# Fitting an antibody to an acidic helix

How can a binder grip a helix on which water-loving acidic side chains sit beside oily and aromatic ones? Charged groups need polar partners if they are buried, while nonpolar surfaces need a close fit. The target here is an addiction module component from Pseudomonadota, possibly just one domain of it, and the binder is an antibody Fv.

Target sequence: MSNPKIDNILADPGASNWLKDALRSALTRDPVDAANDASTLKNVLEDRCDEVVDAAWDEHCSRLAGVA

Starting design: VH: EVQLVQSGAEVKKPGESLKISCKGSGYDFSKHRIHWVRQAPGQRLEWMGSISSKNGIPAYNQKFKDRFVFSLDTSVSTAYLQISSLKAEDTAVYYCARLKVNGLDYWGQGTTVTVSS VL: DIQMTQSPSSVSASVGDRVTITCSASQGIGKYLNWYQQKPGKAPKLLIYHATSLQSGVPSRFSGSGSGTDFTLTISSLQPEDFATYYCQYLGSGPVTFGGGTKLEIK

Structure prediction before any mutation:
């Protein structure tokens, strides 16, 4: 039985191939395990994004101050 | 229950100084930069700069690198904005906001500063 | 520095209407564009980040689109509580800048 949200993502030409592939892979797994792993992945990637963005701000500040 | 709570309104005369506090709660303060944004009456939002909550290194908008100082007290999860040599043009509401991912997702309530003779 | 131009500067619409607000960047900014709602006397509230991502707790009638230089915020069915000023914001690898704002008035 297809979830409308799943069908919408897979049919969306704006959704990345990575997302579509990840979703297709998740659908073959235990649904509780897949949901928990997705939540863990989201949290880890958000933490990484925050770290990368913060480091970019530090580099930006160094360039504005004229410090190499 | 993320919150940023700012210190209260200030009425000042030209030449005076003030220090606005912004206390974060409900999250790991050290993981998210604090941005400062001001809004003069009837004007658009204006970015002043940011400070790393981890190491206290500020990044200033060029317009605000004189008379404006960002600082932290990480022991109480608080960011500060100090304004010296106040001018009438500094009359505005001053906001702190936290950066998460790519957006300013939580904002302080604002601190109204009025500078008049 | 990157300049953000919003249009219209104001719009008047009825409850239930579809409203579209636009924002243009002076040069390409990818998807580093955010949208905020601000009501009188209140702090801004993040609606959309990264051009298209809906912030948690924001009603699904709000949506963002665009990439590069041209961006839109759409309210699919205007509600009375949507009376506010809306700002776009560039937040990427340079000084942060805001658009001039769009005041939305409910008829």
């Amino acid at each position: 039985m297809s979830n409308p949200k799943i069908d919408n993502i897979l049919a969306d030409p704006g959704a990345s191939n990575w997302l579509k592939d990840a979703l297709r892979s998740a659908l073959t797994r235990d649904p509780v395990d897949a949901a928990n792993d997705a939540s863990t992945l989201k949290n880890v990637l958000e933490d990484r994004c925050d770290e990368v963005v913060d480091a970019a701000w530090d580099e930006h500040c160094s360039r504005l101050a004229g410090v190499a | 229950e993320v919150q940023l709570v700012q210190s209260g309104a200030e009425v000042k005369k030209p030449g005076e100084s003030l220090k606005i506090s912004c206390k974060g709660s409900g999250y790991d303060f050290s993981k998210h930069r604090i941005h400062w944004v001001r809004q003069a009456p009837g004007q658009r939002l204006e970015w002043m700069g940011s400070i790393s909550s981890k190491n206290g290194i500020p990044a200033y908008n060029q317009k605000f690198k004189d008379r404006f100082v960002f600082s932290l007290d990480t022991s109480v999860s608080t960011a500060y904005l100090q304004i010296s040599s106040l001018k009438a043009e500094d009359t505005a509401v001053y906001y702190c906001a936290r950066l998460k991912v790519n957006g300013l997702d939580y904002w302080g309530q604002g601190t109204t500063v009025t500078v008049s003779s | 520095d990157i300049q953000m131009t919003q249009s219209p500067s104001s719009v008047s619409a009825s409850v239930g209407d579809r409203v579209t607000i636009t924002c243009s960047a002076s040069q390409g900014i990818g998807k580093y564009l955010n949208w905020y709602q601000q009501k009188p006397g209140k702090a801004p509230k993040l609606l959309i980040y990264h051009a298209t991502s809906l912030q948690s707790g924001v009603p699904s009638r709000f949506s963002g689109s665009g990439s590069g230089t041209d961006f839109t915020l759409t309210i699919s069915s205007l509600q009375p509580e949507d009376f506010a000023t809306y700002y776009c914001q560039y937040l990427g690898s340079g000084p942060v800048t805001f658009g001039g704002g769009t005041k939305l008035e409910i008829k």

Numbering runs sequentially along each chain. Heavy-chain and light-chain residues belong to the antibody. All structures and changes in binding are computed predictions, unconfirmed by measurement. The starting design is the first lead.

## The antibody's loops around the site

Problem: In round 1, does heavy-chain p.Lys54Tyr/light-chain p.Gly92Ile outperform the current lead?

Solution: No, it is predicted to underperform. In the lead, this CDR-H2 lysine grazes target Asp54 and the CDR-L3 glycine grazes target Trp57. The variant has no reliably modelled placement. Lost charge or added bulk could be responsible, but the two substitutions cannot be separated.

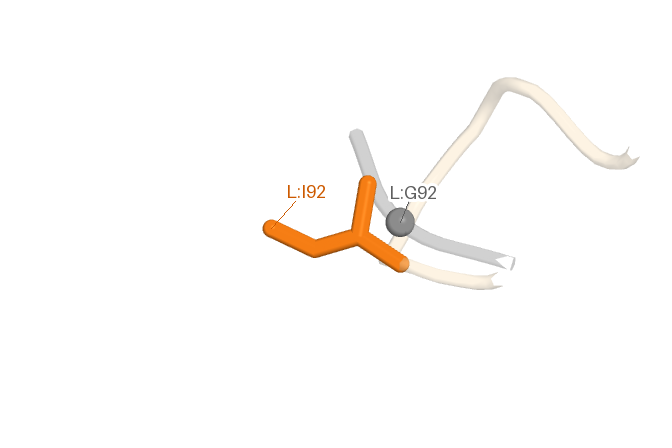
Light-chain p.Gly92Ile, with no target residue near enough to draw; close-ups show old side chains in gray, new ones in orange and target residues in blue. In every panel, a dashed line is a polar contact in that particular model; only those that persist from model to model count as bonds in the text.

Problem: How does heavy-chain p.Ser30Thr fare in round 2?

Solution: About equally, by prediction, so the lead stands. Neither residue holds a steady contact from this CDR-H1 position, which probably leaves the extra methyl group little to do. Elsewhere, heavy-chain Lys100 gains a salt bridge to target Asp50, without evident benefit.

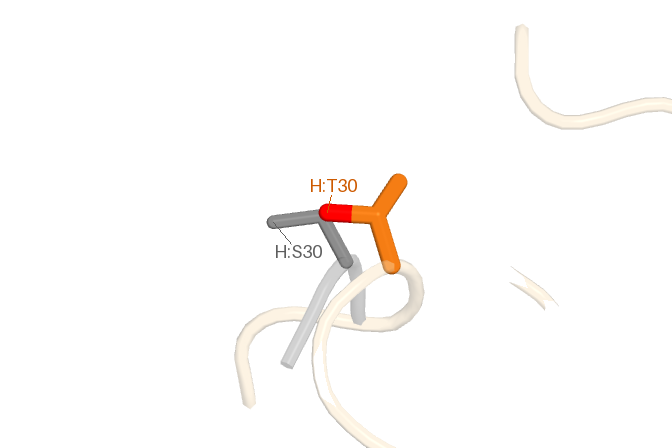
Heavy-chain p.Ser30Thr, with no target residue near enough to draw.

## The two CDR3 loops

Problem: Does light-chain p.Ser93Val move binding up, down or not at all in round 3?

Solution: Predicted binding goes up, and this becomes the current lead. Serine has no lasting contact, whereas valine packs against target Ala56, Trp57 and His60. A compact nonpolar group likely suits this patch of methyl and ring surfaces. Heavy-chain Arg33 stops packing on target Asp54, and the Lys100 bridge seen in round 2 appears again.

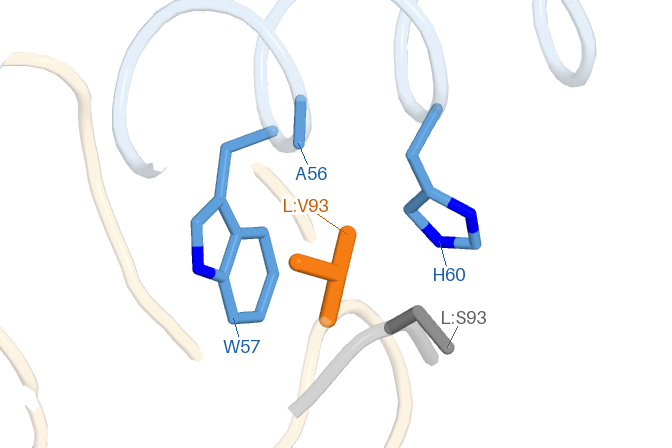
Light-chain p.Ser93Val with target Ala56, Trp57 and His60.

Problem: Does heavy-chain p.Val101Lys beat the current lead in round 4?

Solution: No, they are predicted to perform alike, and valine stays. Both residues pack against target Glu46 and make a backbone hydrogen bond to target Asp50. Lysine adds a salt bridge to Glu46, which may barely repay the cost of displacing water from the charges.

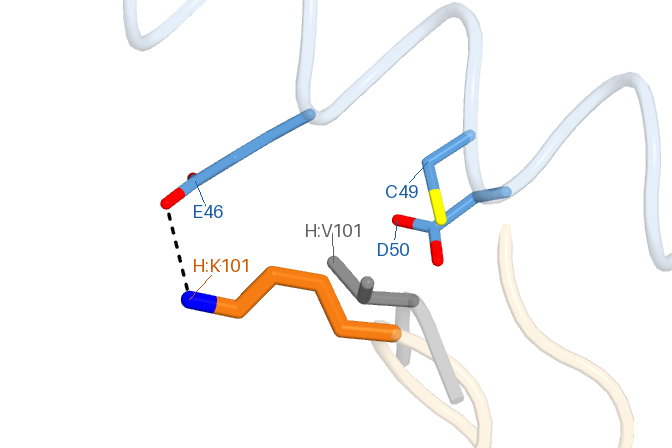
Heavy-chain p.Val101Lys with target Glu46, Cys49 and Asp50.

Problem: In round 5, how does light-chain p.Val93Met compare with the current lead?

Solution: It is predicted to fare worse. Methionine keeps target Ala56 but loses Trp57 and His60, suggesting that shape matters as well as oiliness. The heavy chain also trades contacts: it gains packing on target Asp54 and a hydrogen bond to Asp58, but loses two acid pairings and its packing on Cys61.

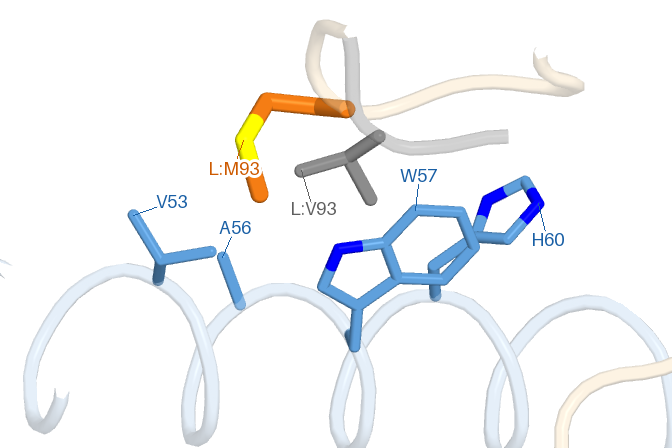
Light-chain p.Val93Met with target Val53, Ala56, Trp57 and His60.

Problem: Up, down or flat: what does heavy-chain p.Val101Ala do in round 6?

Solution: The prediction is flat, and the lead is unchanged. Packing on target Glu46 disappears, as does heavy-chain Lys100's salt bridge to it. The backbone hydrogen bond to target Asp50 survives with valine, lysine and alanine alike, so the side chain seems secondary here.

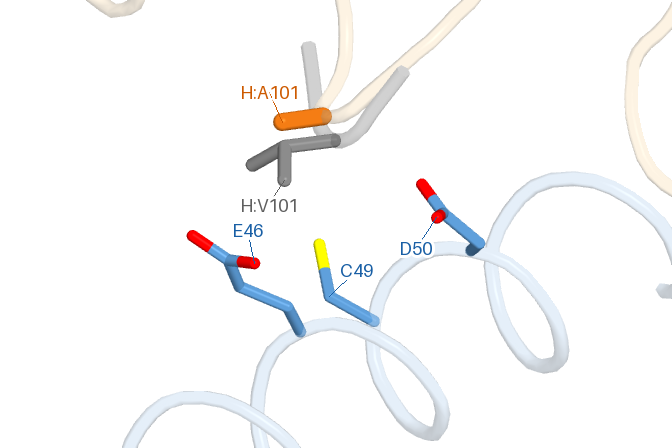
Heavy-chain p.Val101Ala with target Glu46, Cys49 and Asp50.

## Facing target Asp54, Asp58 and Cys61

Problem: Does heavy-chain p.Ser52His improve on the current lead in round 7?

Solution: No, it is expected to bind less well. This CDR-H2 serine only brushes target Asp54 and Asp58. Histidine hydrogen-bonds to Asp54, but heavy-chain Lys54 loses its salt bridge to that acid and heavy-chain Ile57 leaves target Cys61. The ring may displace its neighbours.

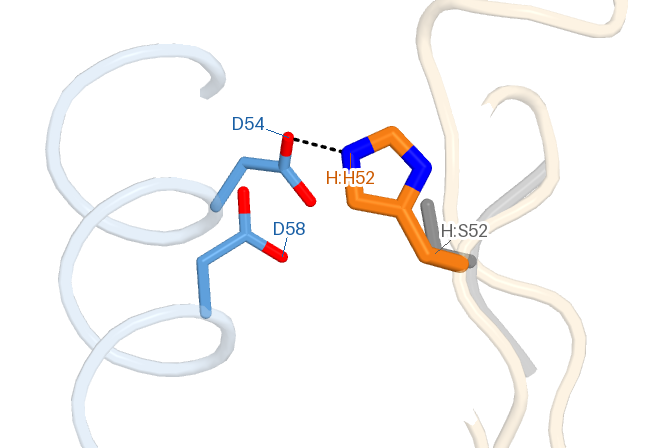
Heavy-chain p.Ser52His with target Asp54 and Asp58.

Problem: How does heavy-chain p.Arg33Phe/p.Leu99Pro fare in round 8?

Solution: Far worse, by prediction. In the lead, Arg33 of CDR-H1 forms salt bridges with target Asp54 and Asp58 and lies against Trp57, while Leu99 of CDR-H3 grazes target Val53 and Trp57. The variant cannot be placed with confidence. Phenylalanine cannot pair with acids and proline may distort the loop, but neither is tested alone.

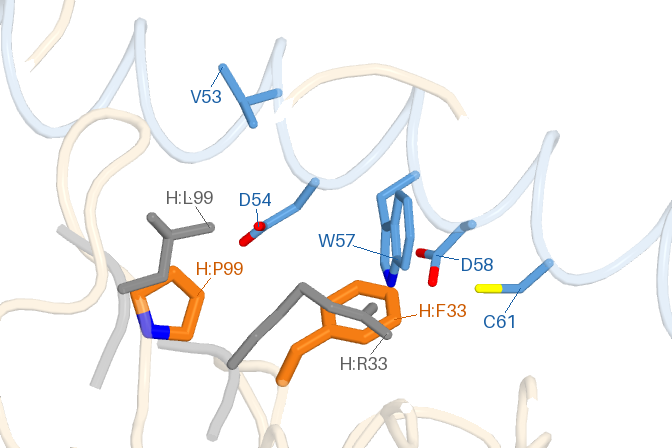
Heavy-chain p.Arg33Phe/p.Leu99Pro with target Val53, Asp54, Trp57, Asp58 and Cys61.

Problem: Which way does heavy-chain p.Ile57Leu/light-chain p.Pro95Gln move binding in round 9?

Solution: Up, in the prediction, and both substitutions enter the current lead. Isoleucine packs on target Cys61, whereas leucine only skims Cys61 and Ser62. Proline has no steady contact in the preceding lead, and glutamine just reaches target Trp57. These contacts do not explain the gain, and neither substitution can take the credit alone.

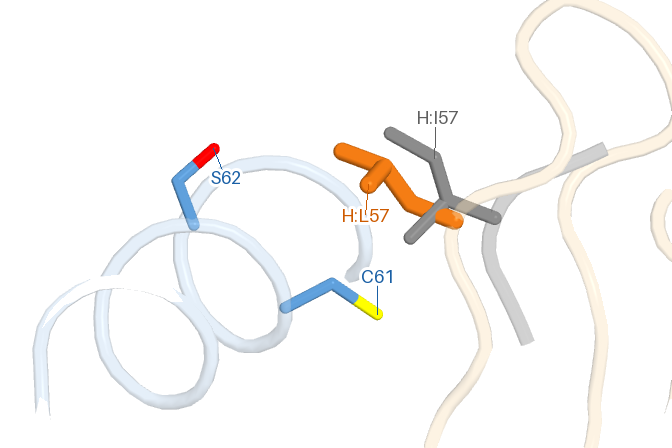
Heavy-chain p.Ile57Leu with target Cys61 and Ser62.

Problem: In round 10, does heavy-chain p.Ser52Tyr outperform the current lead?

Solution: No, it is predicted to underperform. Where serine grazes target Asp58, tyrosine packs against Asp54 and Asp58 and hydrogen-bonds to Asp54. Heavy-chain Lys54, however, loses its salt bridges to both. As with histidine, a ring here seems to gain its contacts at the expense of a charged neighbour.

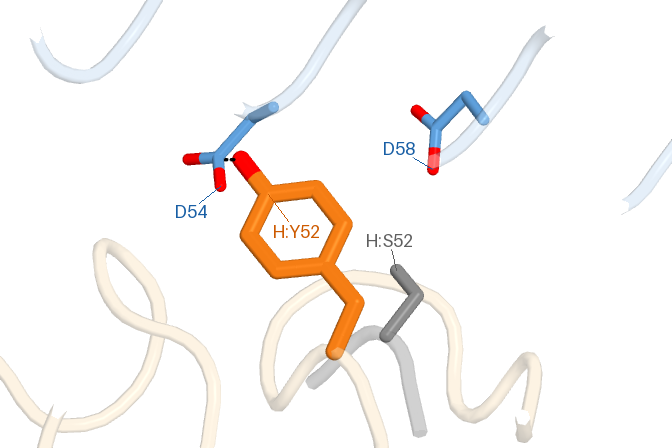
Heavy-chain p.Ser52Tyr with target Asp54 and Asp58.

## Around target Trp57

Problem: How does light-chain p.Val93Ile/p.Gly94Val compare with the current lead in round 11?

Solution: Its predicted binding is weaker. Isoleucine keeps target Ala56 and makes a backbone hydrogen bond to Trp57, but gives up valine's packing on Trp57 and His60. Position 94 goes from brushing those two rings to packing on His60. The heavy chain gains contacts with target Asp54 and Asp58, though its Lys54 loses the Asp58 bridge. Either substitution could be responsible.

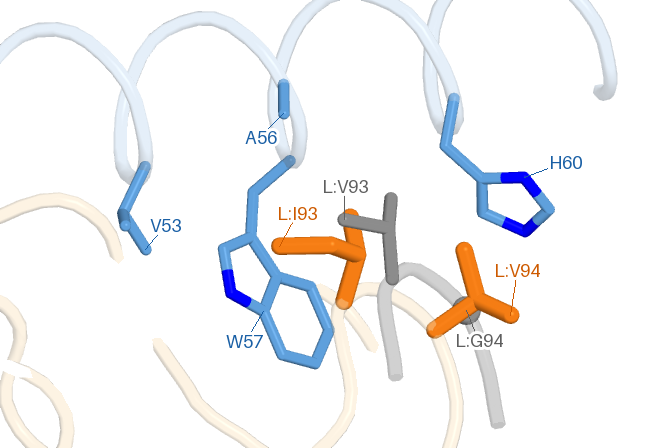
Light-chain p.Val93Ile/p.Gly94Val with target Val53, Ala56, Trp57 and His60.

Problem: Up, down or flat for light-chain p.Gly94Ala in round 12?

Solution: Down, by prediction. Alanine packs against target His60, where glycine only grazes His60 and Trp57. The contacts do not account for the loss, though a change in the loop's preferred shape might.

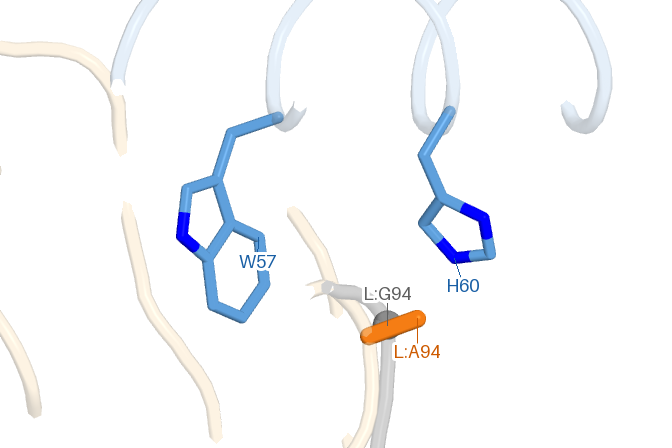
Light-chain p.Gly94Ala with target Trp57 and His60.

Problem: Does heavy-chain p.His35Tyr/p.Asn102Val beat the current lead in round 13?

Solution: No, it falls behind in predicted binding. Tyrosine keeps histidine's packing on target Trp57 and adds a hydrogen bond, while valine loses asparagine's light touch on target Val53. Heavy-chain Arg33 gains packing on target Asp54, but light-chain Val96 leaves Trp57. Crowding around the tryptophan is plausible, although neither substitution is isolated.

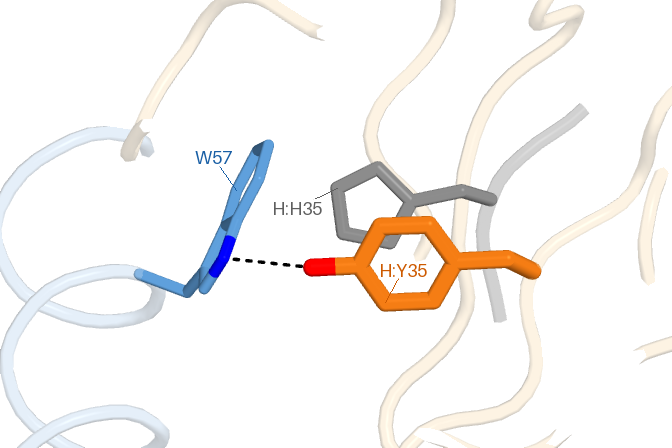
Heavy-chain p.His35Tyr with target Trp57.

Problem: How does light-chain p.Leu91Asp fare in round 14?

Solution: It is predicted to fare worse. Leucine in CDR-L3 lightly touches target Trp57, and aspartate finds no steady partner. An unpaired charge probably suits these nonpolar surroundings poorly.

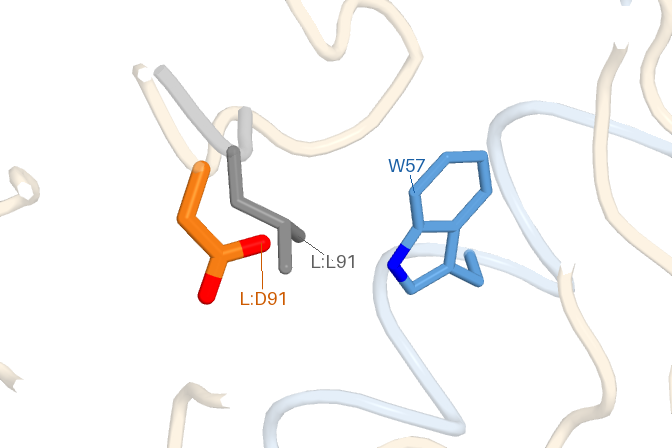
Light-chain p.Leu91Asp with target Trp57.

## Along the helix from target Asp47 to His60

Problem: Is binding up, down or flat with heavy-chain p.Leu99Glu in round 15?

Solution: Predicted binding is up, making this the current lead. Like leucine, glutamate grazes target Val53 and Trp57, and it also brushes Asp50. Elsewhere, heavy-chain Lys31 gains a salt bridge to target Asp47, while heavy-chain His32 and Ser52 hydrogen-bond to target Asp50 and Asp54, respectively. Heavy-chain Arg33 and Lys54 lose their bridges to target Asp58, and heavy-chain His35 no longer packs on Trp57. Since one acid does not attract another, the benefit is probably indirect, through a reseating of the loops.

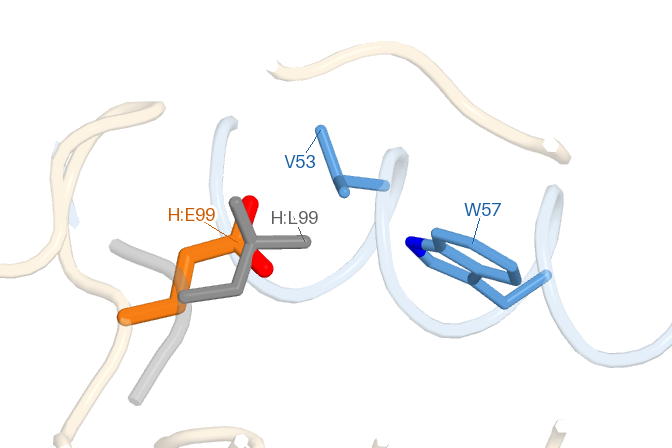
Heavy-chain p.Leu99Glu with target Val53 and Trp57.

Problem: Does heavy-chain p.Arg33Gln outperform the current lead in round 16?

Solution: No, it is expected to underperform. Glutamine still lies against target Trp57 but loses arginine's packing and salt bridge with Asp54. Heavy-chain Ser52 also loses its hydrogen bond to that acid. Together with round 8, this suggests that position 33 needs its positive charge.

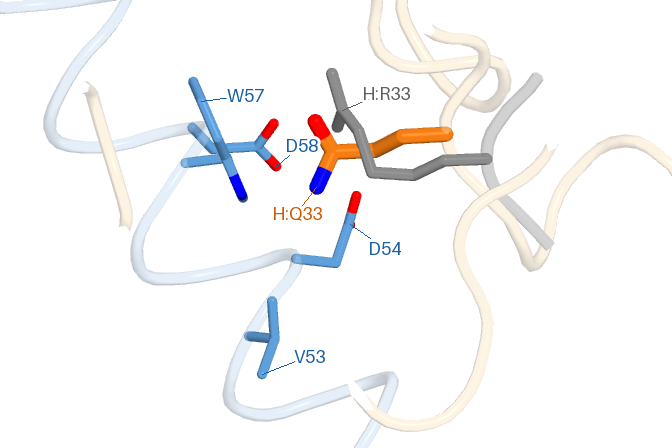
Heavy-chain p.Arg33Gln with target Val53, Asp54, Trp57 and Asp58.

Problem: In round 17, how does light-chain p.Gly94Pro compare with the current lead?

Solution: The two are predicted to bind about equally, so glycine stays. Proline turns glancing contacts with target Trp57 and His60 into packing, without a net gain. Given the loss with alanine, size alone does not explain this position; proline's added packing may offset a cost in loop shape.

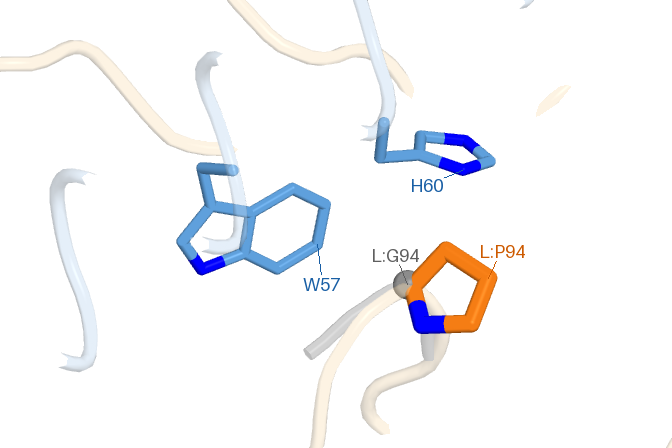
Light-chain p.Gly94Pro with target Trp57 and His60.

Problem: Up, down or flat for heavy-chain p.Glu99Arg in round 18?

Solution: Down, in the prediction. Arginine packs on target Val53, which glutamate merely grazes, but makes no salt bridge. Heavy-chain Arg33 regains target Asp58, and heavy-chain His35 and light-chain Val96 pack on Trp57. These gains do not explain the decline, though they hint that the arrangement favored by glutamate is partly undone.

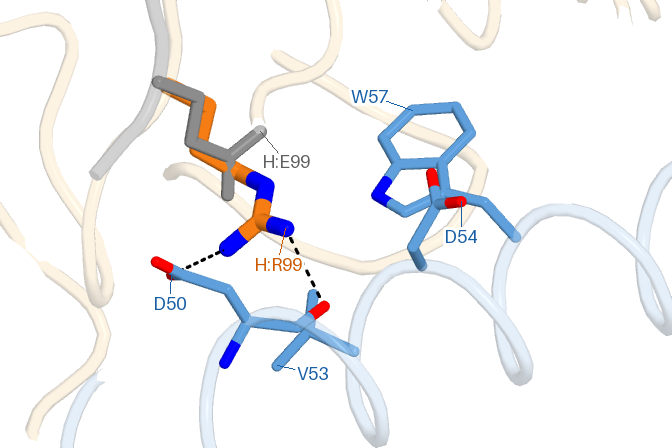
Heavy-chain p.Glu99Arg with target Asp50, Val53, Asp54 and Trp57.

## What this target wants

The best design is the round 15 lead, carrying heavy-chain p.Ile57Leu/p.Leu99Glu and light-chain p.Ser93Val/p.Pro95Gln. It is predicted to bind far better than the start, with moderate confidence in the modelled interface.

Final design: VH: EVQLVQSGAEVKKPGESLKISCKGSGYDFSKHRIHWVRQAPGQRLEWMGSISSKNGLPAYNQKFKDRFVFSLDTSVSTAYLQISSLKAEDTAVYYCAREKVNGLDYWGQGTTVTVSS VL: DIQMTQSPSSVSASVGDRVTITCSASQGIGKYLNWYQQKPGKAPKLLIYHATSLQSGVPSRFSGSGSGTDFTLTISSLQPEDFATYYCQYLGVGQVTFGGGTKLEIK

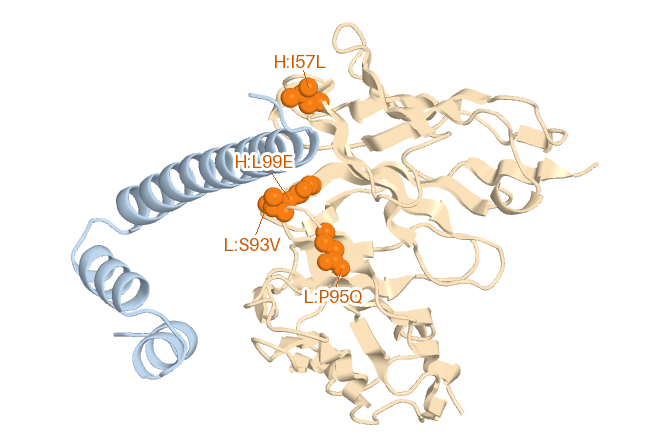
The final complex, with the target in pale blue, the binder in pale orange and side chains that differ from the start as orange spheres.

The predictions favor a close nonpolar fit around target Trp57, supplied by heavy-chain Arg33, Trp47 and Ala59 and by a compact valine at light-chain 93, which also covers target Ala56.

For the acids, they favor well-placed partners. Heavy-chain Arg33 and a small serine at heavy-chain 52 meet target Asp54. Heavy-chain Lys31, Asn55 and Lys100 meet target Asp47, Asp58 and Glu46, respectively. Target Asp50 hydrogen-bonds to heavy-chain His32 and to the backbone of heavy-chain 101, where several side chains serve equally.

They disfavor rings at heavy-chain 52, loss of arginine at heavy-chain 33, and aspartate, methionine or alanine at light-chain 91, 93 and 94, respectively. Nor does an acidic target reward positive charge everywhere: at heavy-chain 99, the predictions prefer glutamate to both leucine and arginine.